# Designing a minibinder against the ribonuclease VapC

The binder covers a surface of VapC, a ribonuclease from Actinomycetota, that centres on a patch of alanine and glycine. Acidic helices flank this patch, and a short strand runs along one side.

Target sequence: MRVYVDTSALIKRVIVERESTDLEDALEEYADRHVLLASSTLAWVEVGRAVRSRYDASYGDVADEVSAALAGIAEHRMDREVISLSRRLPPNALRSLDAIHLASAVLLDVEVMVTYDRRLAEAAALAGIRCTAPGDGE

Starting binder sequence: MTPREQLDEVFAQFRELKRQVDEEAARGDEDPDGLPALDPELSGALIRLAREISEIRREIQRQ

The two are predicted to dock like this:
Amino acid sequence: MRVYVDTSALIKRVIVERESTDLEDALEEYADRHVLLASSTLAWVEVGRAVRSRYDASYGDVADEVSAALAGIAEHRMDREVISLSRRLPPNALRSLDAIHLASAVLLDVEVMVTYDRRLAEAAALAGIRCTAPGDGE
Amino acid sequence: MTPREQLDEVFAQFRELKRQVDEEAARGDEDPDGLPALDPELSGALIRLAREISEIRREIQRQ
């Protein structure tokens, strides 16, 4: 079983929000069942930028936090197949970075995507991928 | 021990475990889809340590 975790979820591991407890519980439950948790190498960029912005910090000041956000998550490279699929995925409104996440999730044949990004979740549903957002709407 | 001292200790444990994971990945065996090998028990240990780091940081921010 493979589960994809996008940047909107990874961020809640290091920038604590209302949903963070439920997210961490879900990640631990997946890990206990030996589920492969994956994301994109793109997530390093997105998490790094978000953490630096949140704390108004240089990367050196937050490198440990960025590493913790990706801890235990396997990284899917943005190879030629990812790039090719990314530009072809519907819908027309799908943003470029979300398209990269979705392309990786499709190519990895994940059963579930963990995301709090509504636009990405809608695109994933069109691709036949079930989405969860632990603690959302609670 | 202060929360900052606790944080330093947990990050030391995290770095050591990450080193072990990187050594296993360095075997060169990959999943057919190009994912590095990642031992599920080591993945779970990293997830739990990262959660502990986050909890200690939240405690520091409350002070």

The 63-residue binder has two helices joined by a loop. Its first helix meets the target around Asp64 and Ala68, its loop lies near the target's Ala74 and His76, and its second helix runs past the target's Gly72, Glu28 and Val16. All structures and outcomes here are computed predictions, and none has been checked by experiment.

## 1. R57K

R57K, in the second helix, improves predicted binding. Arginine lies against the target's Glu65 and forms a salt bridge with it. Lysine keeps the bridge but rests on the target's Val14, so its slimmer chain may suit a site with both charged and nonpolar neighbours. Contacts also shift elsewhere, which leaves the cause uncertain. The change is carried forward.

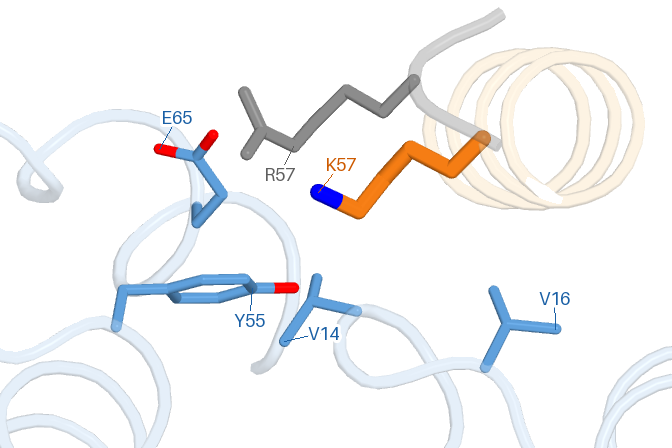
R57K near the target's Val14 and Glu65, with the old side chain in gray, the new one in orange and target residues in blue. These views use one predicted model apiece and draw its polar contacts as dashes; the text goes by what most predictions agree on, which may be fewer bonds.

## 2. S43A + S54L

With S43A + S54L, both in the second helix, predicted binding is improved. Binder Ser54 only grazes the target, whereas leucine settles against its Val16, Ser20 and Glu24. Binder Ala43 gives up serine's hydrogen bond to the backbone of the target's Gly72. The added packing is a plausible source of the gain, though the two effects cannot be separated. Both changes are kept.

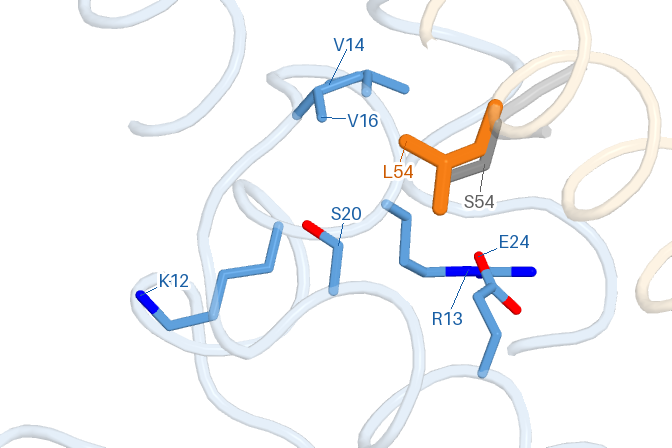
S54L beside the target's Val16, Ser20 and Glu24.

## 3. I47V

I47V leaves predicted binding essentially unchanged. In the middle of the second helix, both side chains touch the target's Leu27 and Glu28, and valine exchanges contact with Gly72 for Ala31. The site appears to tolerate a branched nonpolar residue one carbon smaller. The binder retains Ile47.

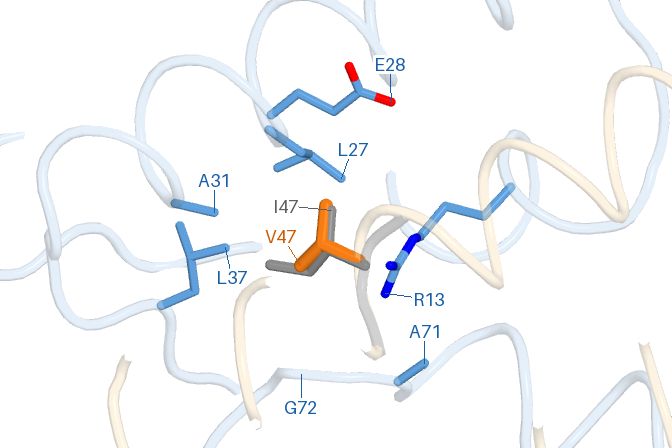
I47V among the target's Leu27, Glu28, Ala31 and Gly72.

## 4. L46W + L54Y

L46W + L54Y greatly reduces predicted binding. In the second helix, Trp46 meets the target's Ala71 and Gly72, just as leucine does. Binder Tyr54 keeps leucine's partners and adds hydrogen bonds to the target's Thr21. These contacts do not explain the loss, although one or both rings may be too bulky for the helix to sit well. Neither change is kept.

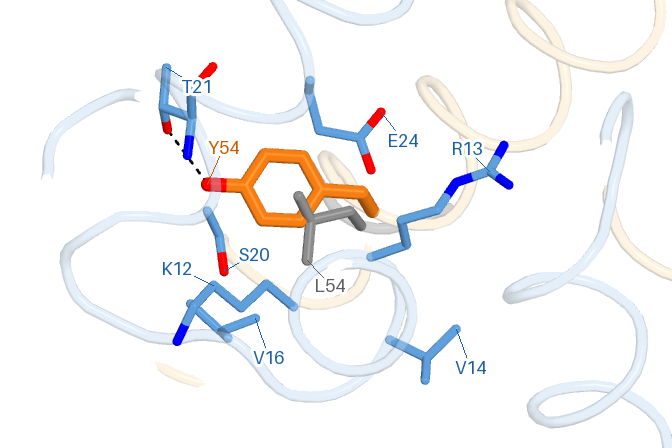
L54Y with the target's Val16, Ser20, Thr21 and Glu24.

## 5. D33S

After the loop change D33S, predicted binding is about the same. Aspartate's salt bridge to the target's Arg2 disappears, and the serine residue makes a backbone hydrogen bond to the target's His76. This suggests that the charge pair is dispensable. The best design so far keeps Asp33.

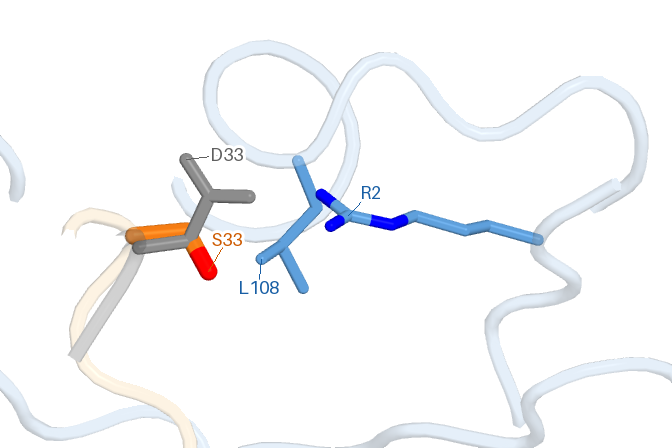
D33S near the target's Arg2 and Leu108.

## 6. P36T + L54M

The pair P36T + L54M improves predicted binding. In the binder loop, Pro36 hardly reaches the target's Glu75, while threonine packs against it and hydrogen-bonds to its backbone. Unlike proline, threonine has a backbone NH to offer a strand. Nearby, binder Gly34 gains a backbone hydrogen bond with the target's Arg77.

Binder Met54 keeps leucine's partners and also reaches the target's Arg13 and Thr21, as a longer, flexible chain can. Either change could account for the gain, and both are carried forward.

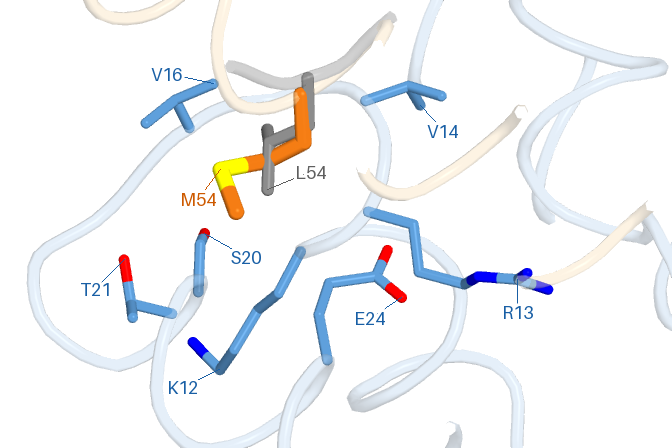
L54M among the target's Arg13, Val16, Ser20, Thr21 and Glu24.

## 7. A50D + R51H

A50D + R51H, in the second helix, reduces predicted binding, and the binder adopts a different pose. Beforehand, binder Ala50 sits close to the target's Glu24, Ala68 and Ala71, and binder Arg51 forms salt bridges with Asp25 and Glu28. Afterwards, Asp50 engages the target's Thr41, Arg77 and Met78, while His51 merely brushes Arg77. Adding a negative charge and removing a positive one probably makes the acidic helix a poor partner. The variant is set aside.

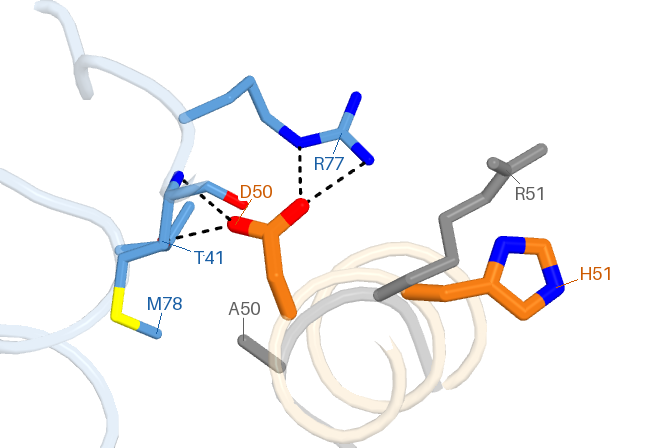
A50D + R51H, with the old binder laid onto the new pose near the target's Thr41, Arg77 and Met78.

## 8. T36Y + M54N

With T36Y + M54N, predicted binding is sharply reduced. Binder Tyr36 loses threonine's hydrogen bonds and packing with the target's Glu75. Binder Asn54 bonds to the target backbone at Lys12 and Arg13, but gives up methionine's contacts with Val16, Ser20 and Thr21. The new polar contacts apparently cannot offset the losses, whose shares are unknown. Both changes are dropped.

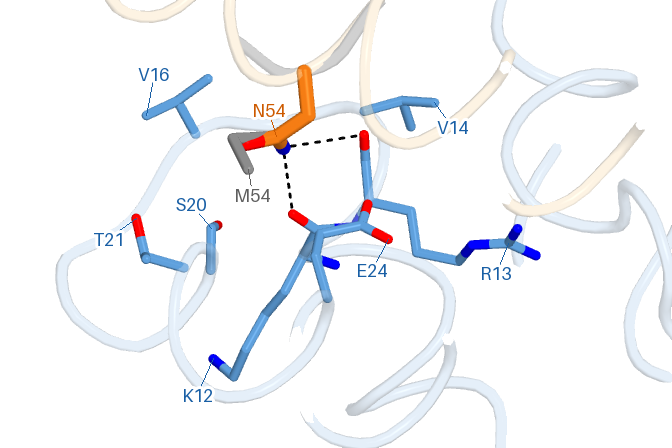
M54N near the target's Lys12, Arg13, Val16 and Glu24.

## 9. L46E + R51K

L46E + R51K makes no appreciable difference to predicted binding. Binder Lys51 preserves arginine's salt bridges to the target's Asp25 and Glu28, suggesting that either positive side chain serves. Binder Glu46 still lies on the target's Ala71, and replaces leucine's packing on Gly72 with a hydrogen bond to that residue's backbone. The binder keeps Leu46 and Arg51.

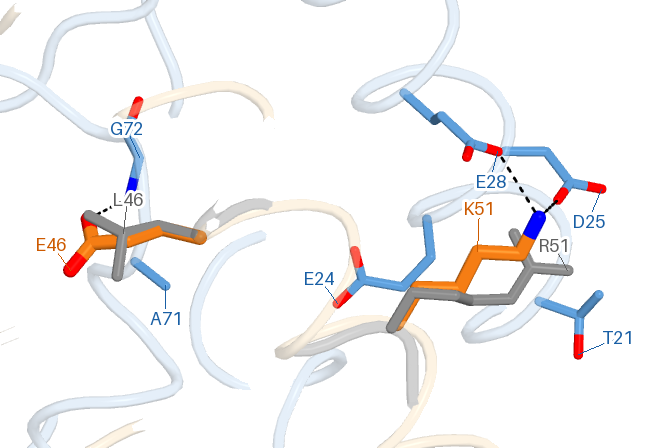
L46E + R51K with the target's Asp25, Glu28, Ala71 and Gly72.

## 10. R51M

R51M reduces predicted binding. Like arginine, methionine lies against the target's Glu24 and Glu28, but it cannot form the salt bridges to Asp25 and Glu28. Because this change is made alone, and the lysine variant holds level, positive charge is the likely requirement at this position. Arg51 stays in the binder.

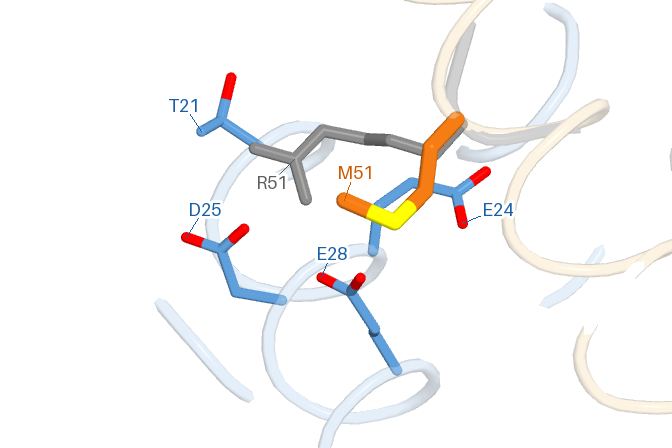
R51M facing the target's Glu24, Asp25 and Glu28.

## 11. E41N + K57M

For E41N + K57M, predicted binding is effectively unchanged. Binder position 41, early in the second helix, only skims the target's His34 with either side chain. Binder Met57 loses lysine's salt bridge to the target's Glu65 and its hydrogen bond to Val14, yet packs against both residues. Packing may therefore substitute for charge here. Neither change is adopted.

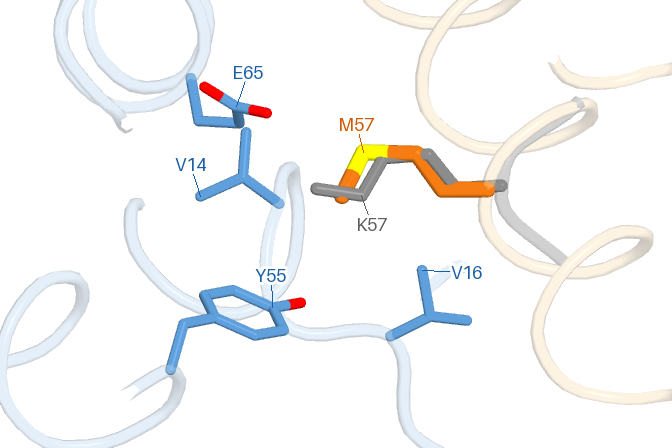
K57M beside the target's Val14 and Glu65.

## 12. I47V

I47V, now in a binder carrying Thr36 and Met54, again leaves predicted binding about the same. As before, valine holds on to the target's Leu27 and Glu28 and trades Gly72 for Ala31. Agreement in two backgrounds supports the idea that either branched side chain fits. Isoleucine is retained.

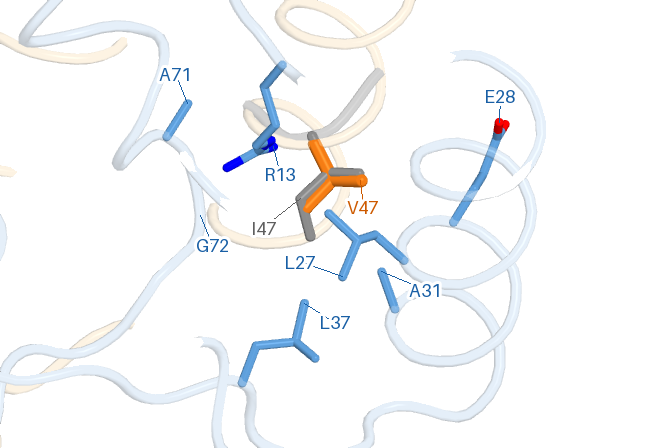
I47V next to the target's Leu27, Glu28, Ala31 and Gly72.

## 13. T36Y + I47S

Combining T36Y + I47S reduces predicted binding. Binder Ser47 hydrogen-bonds to the backbone of the target's Ala71 but loses isoleucine's packing on Leu27, Glu28 and Gly72. This time binder Tyr36 keeps the backbone pairing with the target's Glu75, though it lacks threonine's additional hydrogen bond. Lost nonpolar contact at position 47 is a reasonable explanation, but tyrosine may contribute. The variant is discarded.

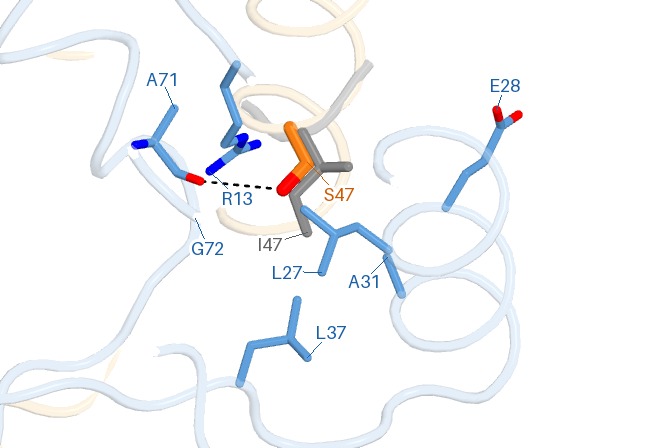
I47S near the target's Leu27, Glu28, Ala71 and Gly72.

## 14. F11R + P40N

Under F11R + P40N, predicted binding is reduced. In the binder's first helix, Phe11 rests on the target's Asp64 and Glu65, and arginine replaces this with a salt bridge to Asp64. Binder Asn40 keeps proline's contact with the target's His34 and adds a hydrogen bond. The new polar interactions may be worth less than the aromatic packing, or than proline's rigidity at the start of the second helix. Neither change is kept.

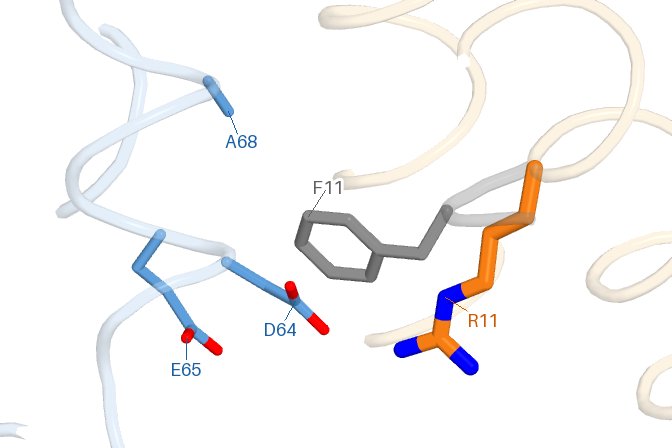
F11R beside the target's Asp64, Glu65 and Ala68.

## 15. R48P + R51L

R48P + R51L greatly reduces predicted binding, and the binder can no longer be placed reliably on the target. Binder Arg48 has only marginal contact with the target's Asp32, but proline within a helix interrupts backbone hydrogen bonding. Leucine at position 51 cannot supply arginine's salt bridges to the target's Asp25 and Glu28. Helix distortion and lost charge may both matter. The best design so far stands.

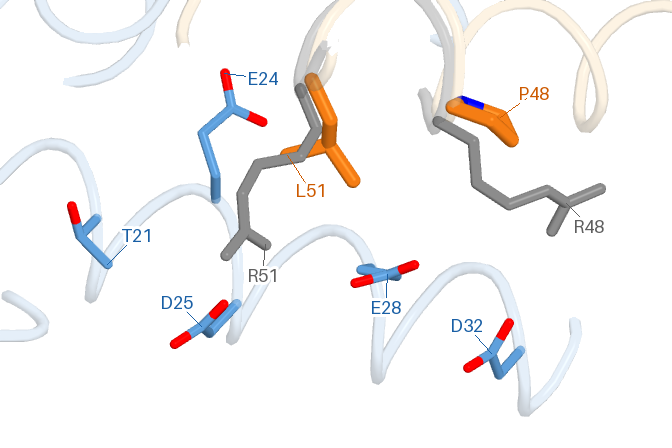
R48P + R51L with the target's Asp25, Glu28 and Asp32.

## 16. E41Q

With E41Q, predicted binding stays roughly level. Glutamate makes only glancing contact with the target's His34, and glutamine finds no lasting partner. Together with the earlier asparagine variant, this suggests that binder position 41 contributes little. Glutamate remains.

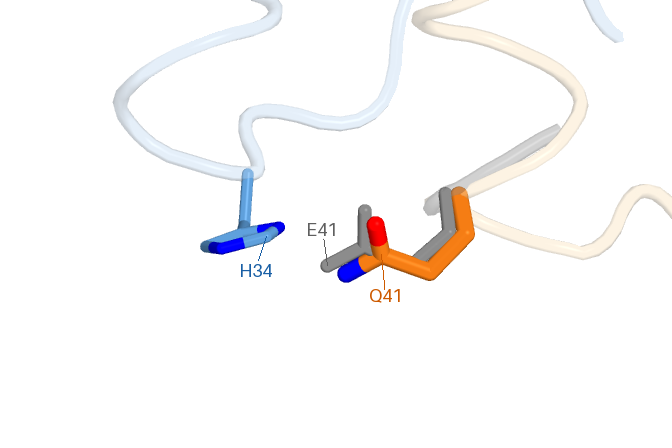
E41Q near the target's His34.

## 17. G34K + A50Y

After G34K + A50Y, predicted binding is strongly reduced, and the model settles on no dependable arrangement. Binder Gly34 normally pairs with the backbone of the target's Arg77, perhaps using a conformation that lysine adopts less easily. Binder Ala50 lightly touches the target's Arg13, Ala68 and Ala71, where tyrosine may find no room. Either change could be responsible, and both are dropped.

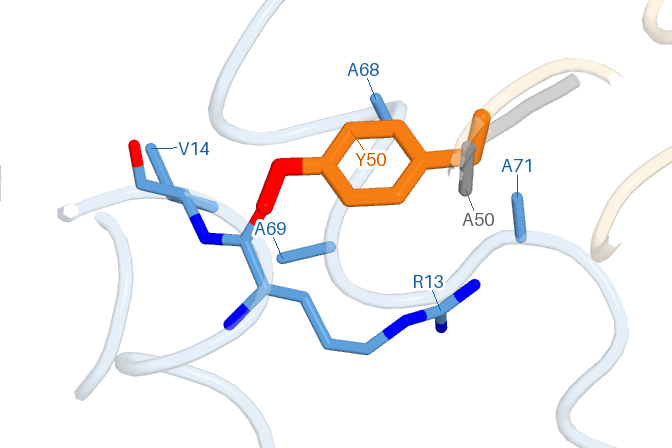
A50Y with the target's Arg13, Ala68 and Ala71.

## 18. F14L + K18S

F14L + K18S, in the first helix, leaves predicted binding essentially unchanged. Binder Leu14 keeps phenylalanine's contacts with the target's Ser67 and Ala68 but no longer reaches Ala71. Binder Ser18 loses lysine's faint contact with the target's Ser67. A smaller nonpolar residue seems adequate at position 14. Neither change is adopted.

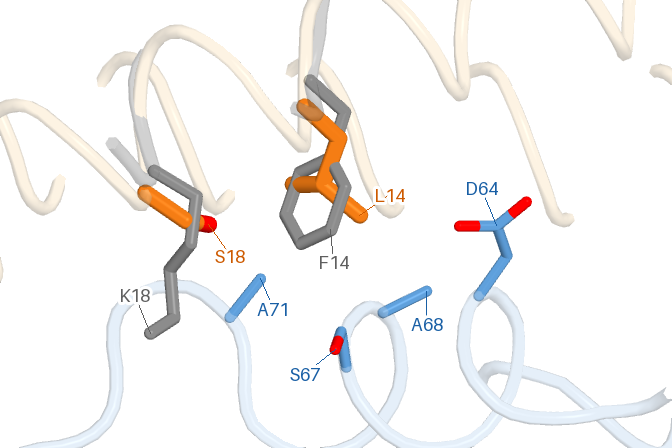
F14L + K18S near the target's Ser67, Ala68 and Ala71.

## The overall best design

The best design is variant 6, which carries P36T + S43A + S54M + R57K relative to the start. Its predicted binding is greatly improved, and its interface is modelled with confidence.

Final binder sequence: MTPREQLDEVFAQFRELKRQVDEEAARGDEDPDGLTALDPELAGALIRLAREIMEIKREIQRQ

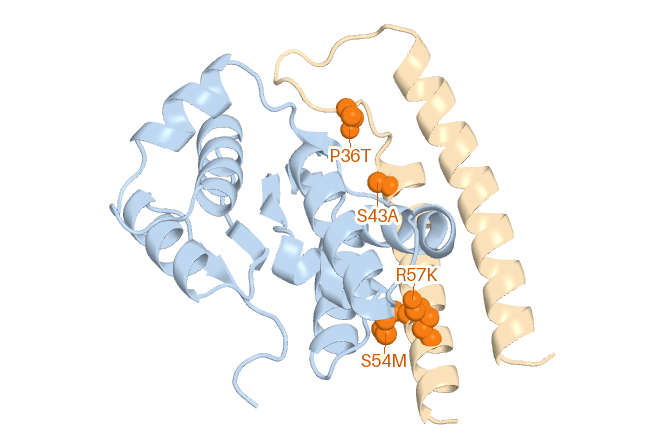
The whole final complex, with the target in pale blue, the binder in pale orange and side chains that differ from the start as orange spheres.

## What this target wants from a binder

Along the binder's second helix, the predictions favor a positive residue at position 51, facing the target's Asp25 and Glu28. They favor isoleucine or valine at 47 against the target's Leu27, and a flexible nonpolar chain such as methionine at 54, reaching the target's Val16 and Ser20. At 57, lysine is preferred to arginine, and methionine appears tolerable.

In the binder loop, the favored arrangement has Gly34 and Thr36 pairing with the target backbone at Arg77 and Glu75, while binder Leu35 and Leu38, never varied, cover the target's Ala74. Binder Phe11, Phe14, Ala43 and Leu46 pack along the target from Asp64 to Gly72. Binder positions 18, 33 and 41 look permissive.

The predictions argue against removing the charge at 51. From paired changes, and so less certainly, they also disfavor a bulky or acidic residue at 50, large rings at 36, 46 or 54, small polar residues at 47 or 54, proline at 48, and replacement of binder Phe11, Gly34 or Pro40. On this surface, a variant that gains a hydrogen bond at the expense of packing often has weaker predicted binding.